Scientist: The target is a transglutaminase-like enzyme from Bacillota, a putative cysteine protease, or possibly one domain of it: MISTTSLATTTSVSEVINKNKLDNGVISVNYNKDSKIKVMISKDNKKYSYNLNNQSIQIPLQLGNGKYNVFILENIQGNKYKVLSKQNINLQLQDQNKVYLQPIQLINWNNDMNAIKKAKEITQYCKDDEEKVMAIYNYVINNISYDYDKAKTVKTGYVPCIDEVIKDSKGICYDYSSLFAGMLRSVGVPTKLVMGYKNDIKTYHAWNQVYLQKSNKWVTIDTTYDSCLKNKNLSLSMIKDSNQYKVSKEY

The starting binder is a nanobody: QVQLQESGGGLVQAGGSLRLSCAASGTTISEYVMGWYRQAPGKERELVAGIDDDESTVYADSVKSRFTISRDNAKNTVYLQMNSLKPEDTAVYYCAAHRDYFSPNSYWGQGTQVTVSS

Structure prediction before any mutation:
Amino acid sequence: MISTTSLATTTSVSEVINKNKLDNGVISVNYNKDSKIKVMISKDNKKYSYNLNNQSIQIPLQLGNGKYNVFILENIQGNKYKVLSKQNINLQLQDQNKVYLQPIQLINWNNDMNAIKKAKEITQYCKDDEEKVMAIYNYVINNISYDYDKAKTVKTGYVPCIDEVIKDSKGICYDYSSLFAGMLRSVGVPTKLVMGYKNDIKTYHAWNQVYLQKSNKWVTIDTTYDSCLKNKNLSLSMIKDSNQYKVSKEY
Amino acid sequence: QVQLQESGGGLVQAGGSLRLSCAASGTTISEYVMGWYRQAPGKERELVAGIDDDESTVYADSVKSRFTISRDNAKNTVYLQMNSLKPEDTAVYYCAAHRDYFSPNSYWGQGTQVTVSS
Repeated sequence: MISTTSLATTTSVSEVINKNKLDNGVISVNYNKDSKIKVMISKDNKKYSYNLNNQSIQIPLQLGNGKYNVFILENIQGNKYKVLSKQNINLQLQDQNKVYLQPIQLINWNNDMNAIKKAKEITQYCKDDEEKVMAIYNYVINNISYDYDKAKTVKTGYVPCIDEVIKDSKGICYDYSSLFAGMLRSVGVPTKLVMGYKNDIKTYHAWNQVYLQKSNKWVTIDTTYDSCLKNKNLSLSMIKDSNQYKVSKEY
Repeated sequence: QVQLQESGGGLVQAGGSLRLSCAASGTTISEYVMGWYRQAPGKERELVAGIDDDESTVYADSVKSRFTISRDNAKNTVYLQMNSLKPEDTAVYYCAAHRDYFSPNSYWGQGTQVTVSS
């Protein structure tokens, strides 16, 4: 729970929150200040927060159609925040999966990235989304290895950079799942980055859910886990039994 | 360095309640994903409940609706309220702090014993 002390200072919400891409299920937030700023969205007793860090970020409205509260919060001291602004935003998408195609802070893809050019190259002859998913899955598990040193040293607030993951050919589960989602979103496949727990992993984990248009369902894919199993020459199945996974957050 | 200390365990009759506490020192828990795990004799350690920095919660199916995880960032403490206890809930309960995704650097408490008698 964020402790807030409301001060009589206000900043115009229209200057901070850009709604030009609301029809895609995203908002852009830009607030240039030296203090620690959070953006919090909430709907139906669920909430998500994003650290701004003097950068413009694109934030998904990932809680479905309906009324959102969007808060801009400034750190005062310790874990205390004050509310700089509050805005109500109503989301009404015809295709609610559209939000899972967009670039967002955690999955910040664009067409100029080498990873995205690679995604388009390896999927250019695929006949459907299932072939695209398989092609990108095989690319990721065969070309990225797990970065055990980074897993020990990564700091709070880390956000993946998709082209650095490709360049380094190494990453942690957050890097794998961001890269996989970025590549798939760029070729039209709705893809979530999800966080939570897997039965045989005693740490907080990240993986993906991928929408298969033909079968009209979301499937669970864990490129980190399979990349590690491939290195041990174990048999793999791309689509996982979702009962082995417990989702805490999705993006 | 982060240290986690569990308390509140003990012996309780079936149908009873206990409240576990996990006090953290050496950091503030506000940016951590916190979890309660348990390990019964001869079994693997399993997730009981998790709570993230946005206070979203997750529960094992076996404890859903009976247990409630909560956090008090001002007191740097995480709680597990356990109601309607069953003998199957007997285990050592561990608090964990996860600060990153798939990291061996999760911090663990020493555990507190919960014993539920029939």

Numbering runs sequentially along each chain, without an antibody scheme. Where do they meet?

Colleague: The binder's acidic CDR2 faces target S49, S248 and K249. Its CDR3 lies against target A151, K152, C173 and Y204, while its framework reaches target Y197 and K246. All structures here are modelled, and every effect on binding comes from a computed assessment of the interface rather than an experiment.

Scientist: What does D to E at position 53, in CDR2, do?

Colleague: Predicted affinity increases greatly, making this the best design so far. Either acid forms a salt bridge with target K249, but binder D52 and S56 now add hydrogen bonds to target S248. Glutamate's extra methylene may preserve the charge pair while letting the loop settle more favorably.

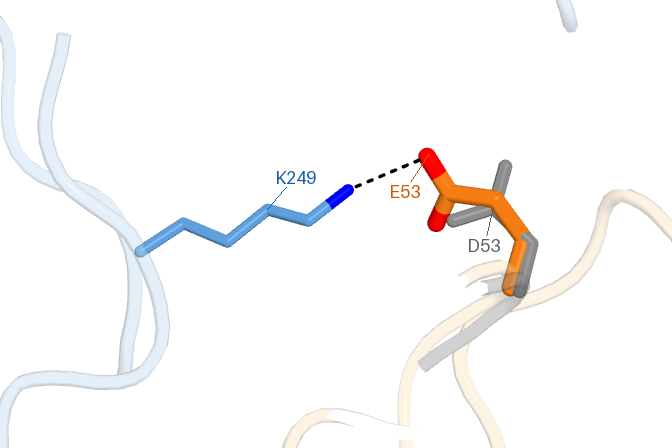
D to E at position 53 beside target K249, with the old side chain gray, the new one orange and target residues blue. Each close-up shows one of several predicted models, with close polar atoms joined by dashes; the text follows the consensus of the predictions, so the two can differ.

Scientist: Keeping E53, what about T to S at position 28, in CDR1?

Colleague: It scores about the same, so T28 stays. Threonine has no consistent partner, whereas serine hydrogen-bonds to target N79. Such a bond may do little more than replace one to water.

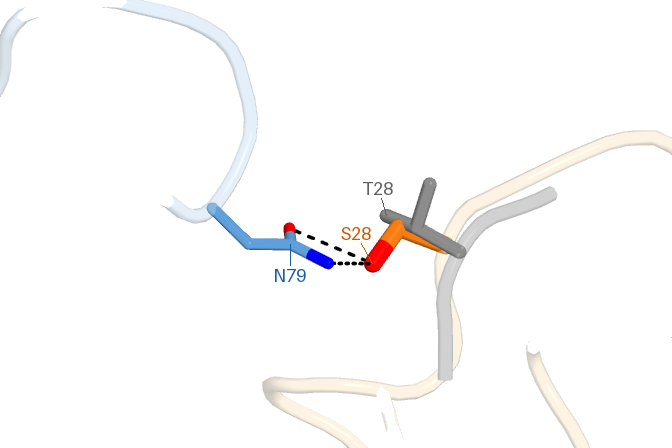
T to S at position 28, with target N79.

Scientist: And D to S at position 54, P to H at 104 and N to L at 105?

Colleague: That variant scores far below the best design so far. Binder D54 nestles against target K47, Y48 and S49, hydrogen-bonds to S49 and pairs with K249. Serine only grazes K47. In CDR3, H104 retains proline's contact with target A151, and L105 rests against target K152. Losing the aspartate's network is a plausible cause, though the changes aren't separated.

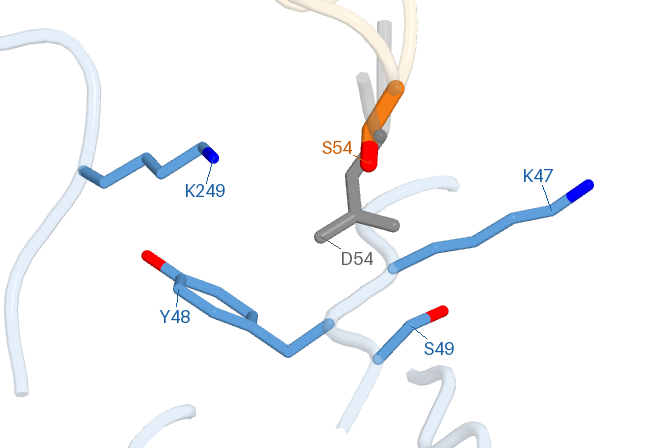
D to S at position 54, with target K47, Y48, S49 and K249.

Scientist: Take E to H at position 53, H to Y at 98 and S to G at 103.

Colleague: Predicted affinity decreases sharply. H53 loses the bridge to target K249 and finds no steady replacement. In CDR3, Y98 trades target Y204 for Y197, and G103 lacks serine's hydrogen bonds to target A151 and T203. Both loops give up polar contacts, so either could be responsible.

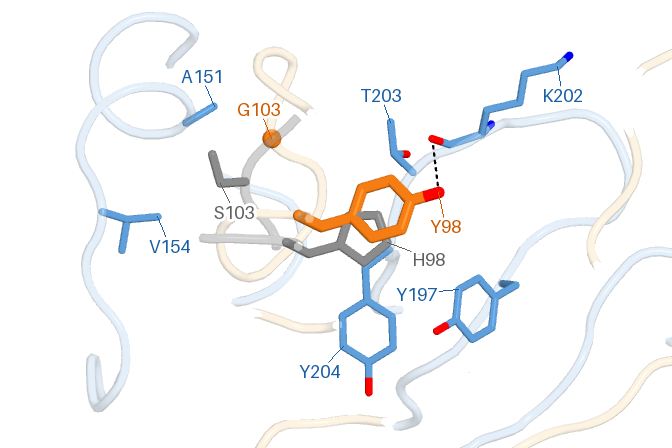
H to Y at position 98 and S to G at 103, with target residues including A151, Y197, T203 and Y204.

Scientist: How about T to L at position 28, D to W at 54 and Y to D at 59?

Colleague: This scores below the best design so far. Tryptophan lies against target M40, K47 and S49, but gives up aspartate's hydrogen bonds and salt bridge, suggesting that bulk doesn't replace them. L28 only brushes target N79, and CDR2 position 59 stays marginal to target K246.

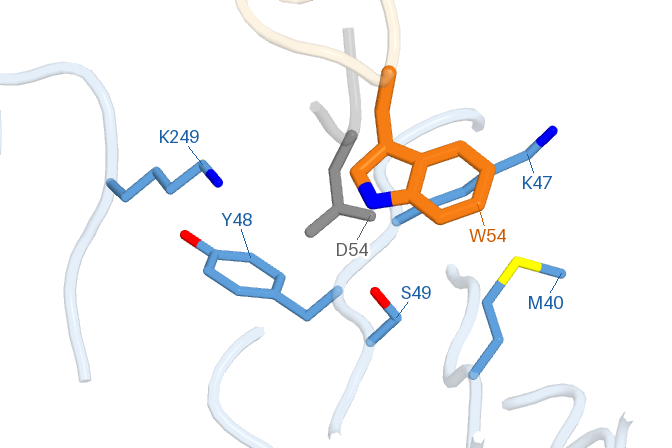
D to W at position 54, with target M40, K47, Y48, S49 and K249.

Scientist: And Y to L at position 59 alone?

Colleague: Predicted affinity is essentially unchanged, and Y59 stays. Both side chains hardly reach target K246, so there is probably little to gain or lose.

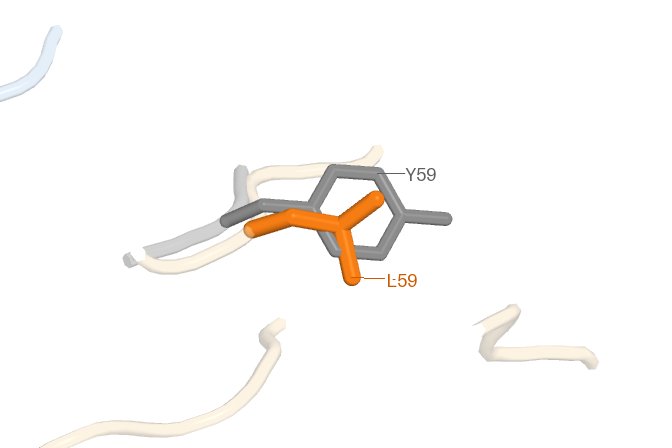
Y to L at position 59, with no target residue near enough to draw.

Scientist: What follows from D to L at position 52, E to K at 53 and S to G at 103?

Colleague: A decrease in predicted affinity. L52 touches target Y204, S248 and K249 but cannot reproduce aspartate's hydrogen bond or salt bridge. K53 also loses the bridge to K249, so a lysine-rich surface now faces less complementary charge. G103 again sheds serine's hydrogen bonds.

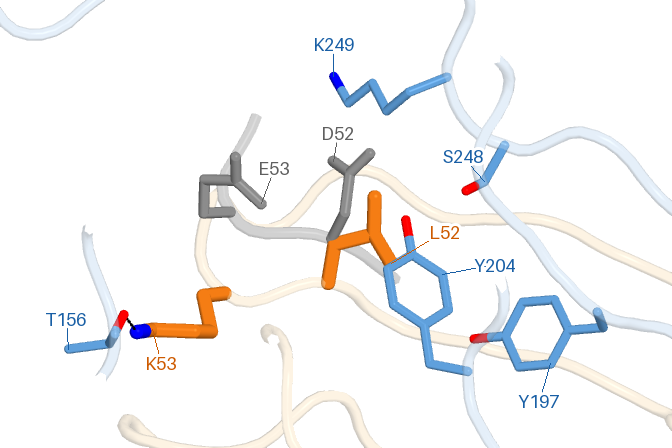
D to L at position 52 and E to K at 53, with target residues including Y204, S248 and K249.

Scientist: Suppose D to L at position 52 comes with R to G at 99 and P to H at 104.

Colleague: The variant scores far below the best design so far, and it binds in a different modelled pose. L52 now sits against target Y197, K246 and S248, without the bridge to K249. G99 loses arginine's hydrogen bond to the backbone of target K152, and position 104 moves from target A151 to V154. With the binder repositioned, individual effects are hard to assign.

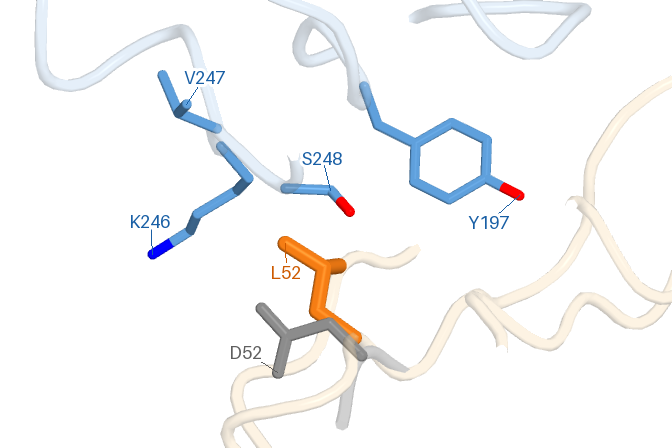
D to L at position 52, with the old binder laid onto the new pose, near target Y197, K246, V247 and S248.

Scientist: What about D to Q at position 52, F to G at 102 and N to A at 105?

Colleague: Predicted affinity decreases steeply. Q52 hydrogen-bonds to target Y204 and S248 but has no charge for K249. Binder F102 lies against target C173 and H205, and removing its ring leaves only faint contact, probably opening a gap. A105 touches target K152.

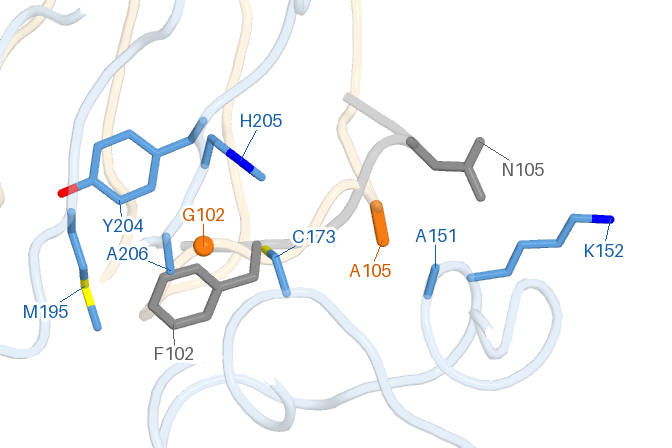
F to G at position 102 and N to A at 105, with target residues including K152, C173 and H205.

Scientist: Consider V to I at position 33, V to W at 58 and S to L at 103.

Colleague: It scores far below the best design so far, with no reliable pose from which to read new contacts. Beforehand, V33 in CDR1 touches target Y204, V58 in CDR2 fits against target Y197, K246 and S248, and S103 hydrogen-bonds to target A151. All the replacements are larger, so crowding is possible but unproven.

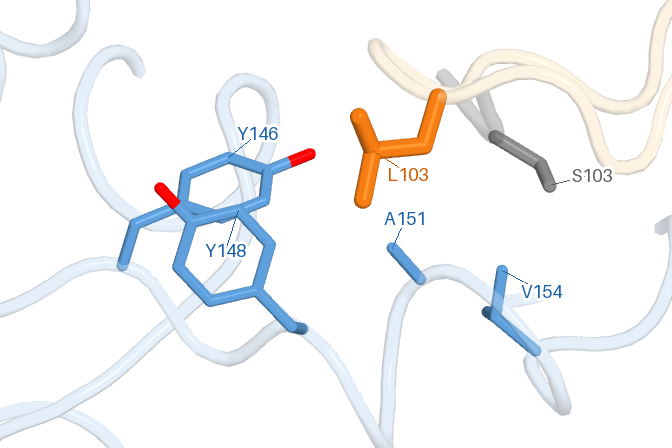
S to L at position 103, laid onto the earlier design's pose, with target Y146, Y148, A151 and V154.

Scientist: And S to N at position 30, G to R at 50 and D to L at 100?

Colleague: Predicted affinity decreases greatly, and the binder's placement is again uncertain. In the best design so far, S30 in CDR1 meets target N79, G50 in CDR2 skims target Y197, and D100 in CDR3 lies against target V154. Arginine may not fit glycine's space, but no new contacts are available to confirm that.

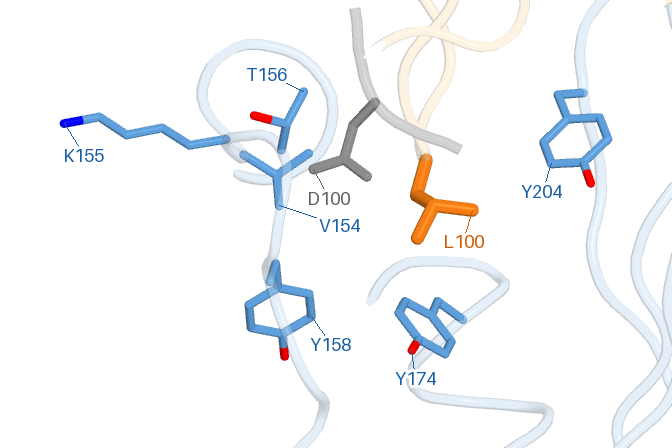
D to L at position 100, laid onto the earlier design's pose, with target residues including V154, K155 and T156.

Scientist: Within CDR3, what about R to L at position 99, Y to R at 101 and P to N at 104?

Colleague: This scores above the best design so far and replaces it. Position 99 exchanges its bond to target K152 for one from its own backbone to target T156. R101 keeps tyrosine's contact with target Y204 and adds M195. N104 forms a backbone-to-backbone hydrogen bond with target A151, where proline, which has no amide hydrogen, simply rests. A better-seated loop could explain the gain, although some contacts elsewhere disappear.

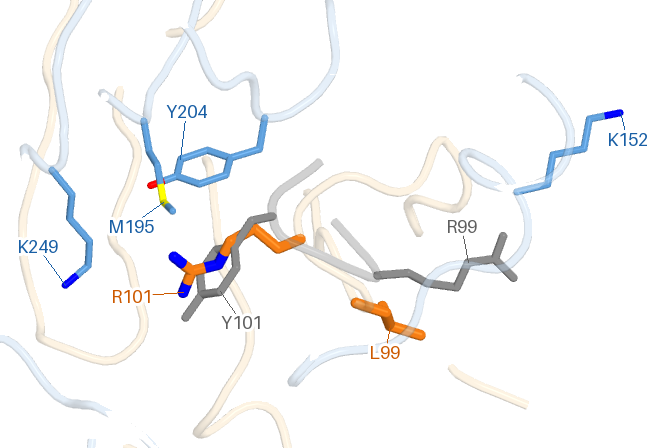
Y to R at position 101 and R to L at 99, with target K152, M195, Y204 and K249.

Scientist: From there, V to A at position 58, L to K at 99 and N to L at 104?

Colleague: Predicted affinity increases, and all these changes carry forward. A58 still meets target Y197, K246 and S248, and binder S56 gains a backbone hydrogen bond to S248, perhaps because alanine allows a closer approach. K99 keeps the backbone bond to target T156. L104 keeps the one to target A151 and adds nonpolar contact there. No single change can be credited.

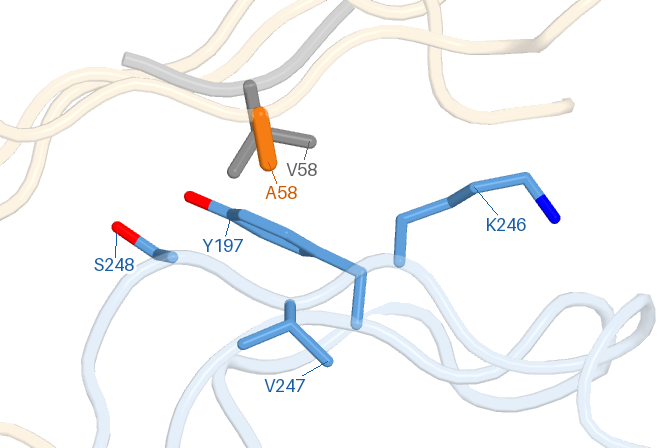
V to A at position 58, with target Y197, K246, V247 and S248.

Scientist: And E to G at position 31, H to F at 98 and R to V at 101?

Colleague: That scores far below the best design so far. G31 in CDR1 loses glutamate's salt bridge to target K38. F98 lies more fully against target T203 and Y204, while V101 keeps M195 and Y204, adds A206 and removes a positive charge near K249. However, binder K99 and D100 lose their contacts with target T156 and V154. The added packing apparently fails to offset these losses.

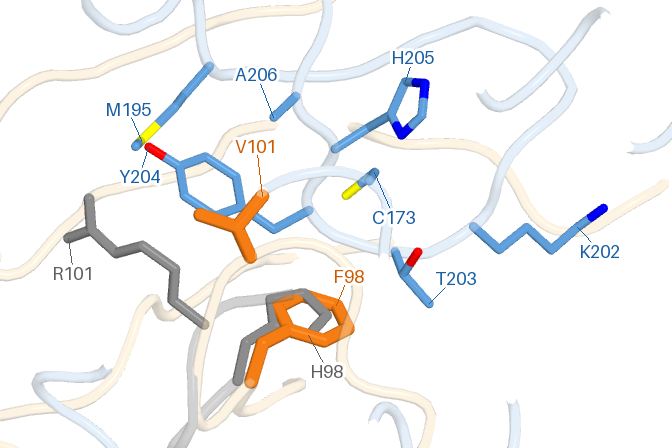
R to V at position 101 and H to F at 98, with target residues including M195, T203, Y204 and A206.

Scientist: Which design is best overall?

Colleague: The one carrying E53, A58, K99, R101 and L104, which scores far above the start and has a confidently predicted interface: QVQLQESGGGLVQAGGSLRLSCAASGTTISEYVMGWYRQAPGKERELVAGIDEDESTAYADSVKSRFTISRDNAKNTVYLQMNSLKPEDTAVYYCAAHKDRFSLNSYWGQGTQVTVSS

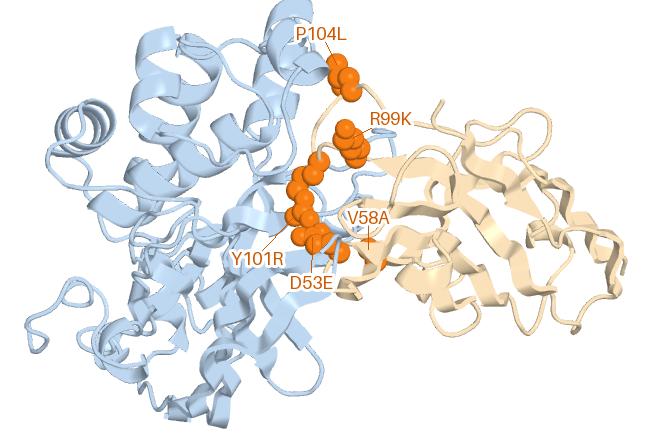
The final complex, with the target pale blue, the binder pale orange and side chains that differ from the start as orange spheres.

Scientist: So what does this target want from a binder?

Colleague: The predictions favor acids facing its lysines: binder D52, E53 and D54 around target K249, with E31 at target K38 and D61 at target K246. Only the preference for glutamate at 53 is isolated by a single change; the rest is inferred from contacts and combined changes.

They also favor a small side chain at 58, the ring of F102 against target C173, Y204 and H205, and the long R101 along target M195 and Y204. Binder residues 99, 100 and 103 to 105 supply hydrogen bonds to target A151, K152 and T156, with serine suiting 103 and leucine fitting 104.

The changes to avoid, on these predictions, are removing charge at 52 to 54, putting glycine at 31, 99, 102 or 103, and placing histidine at 104. Large residues at 50 or 58 deserve caution, while the substitutions made alone at 28 and 59 offer no predicted gain.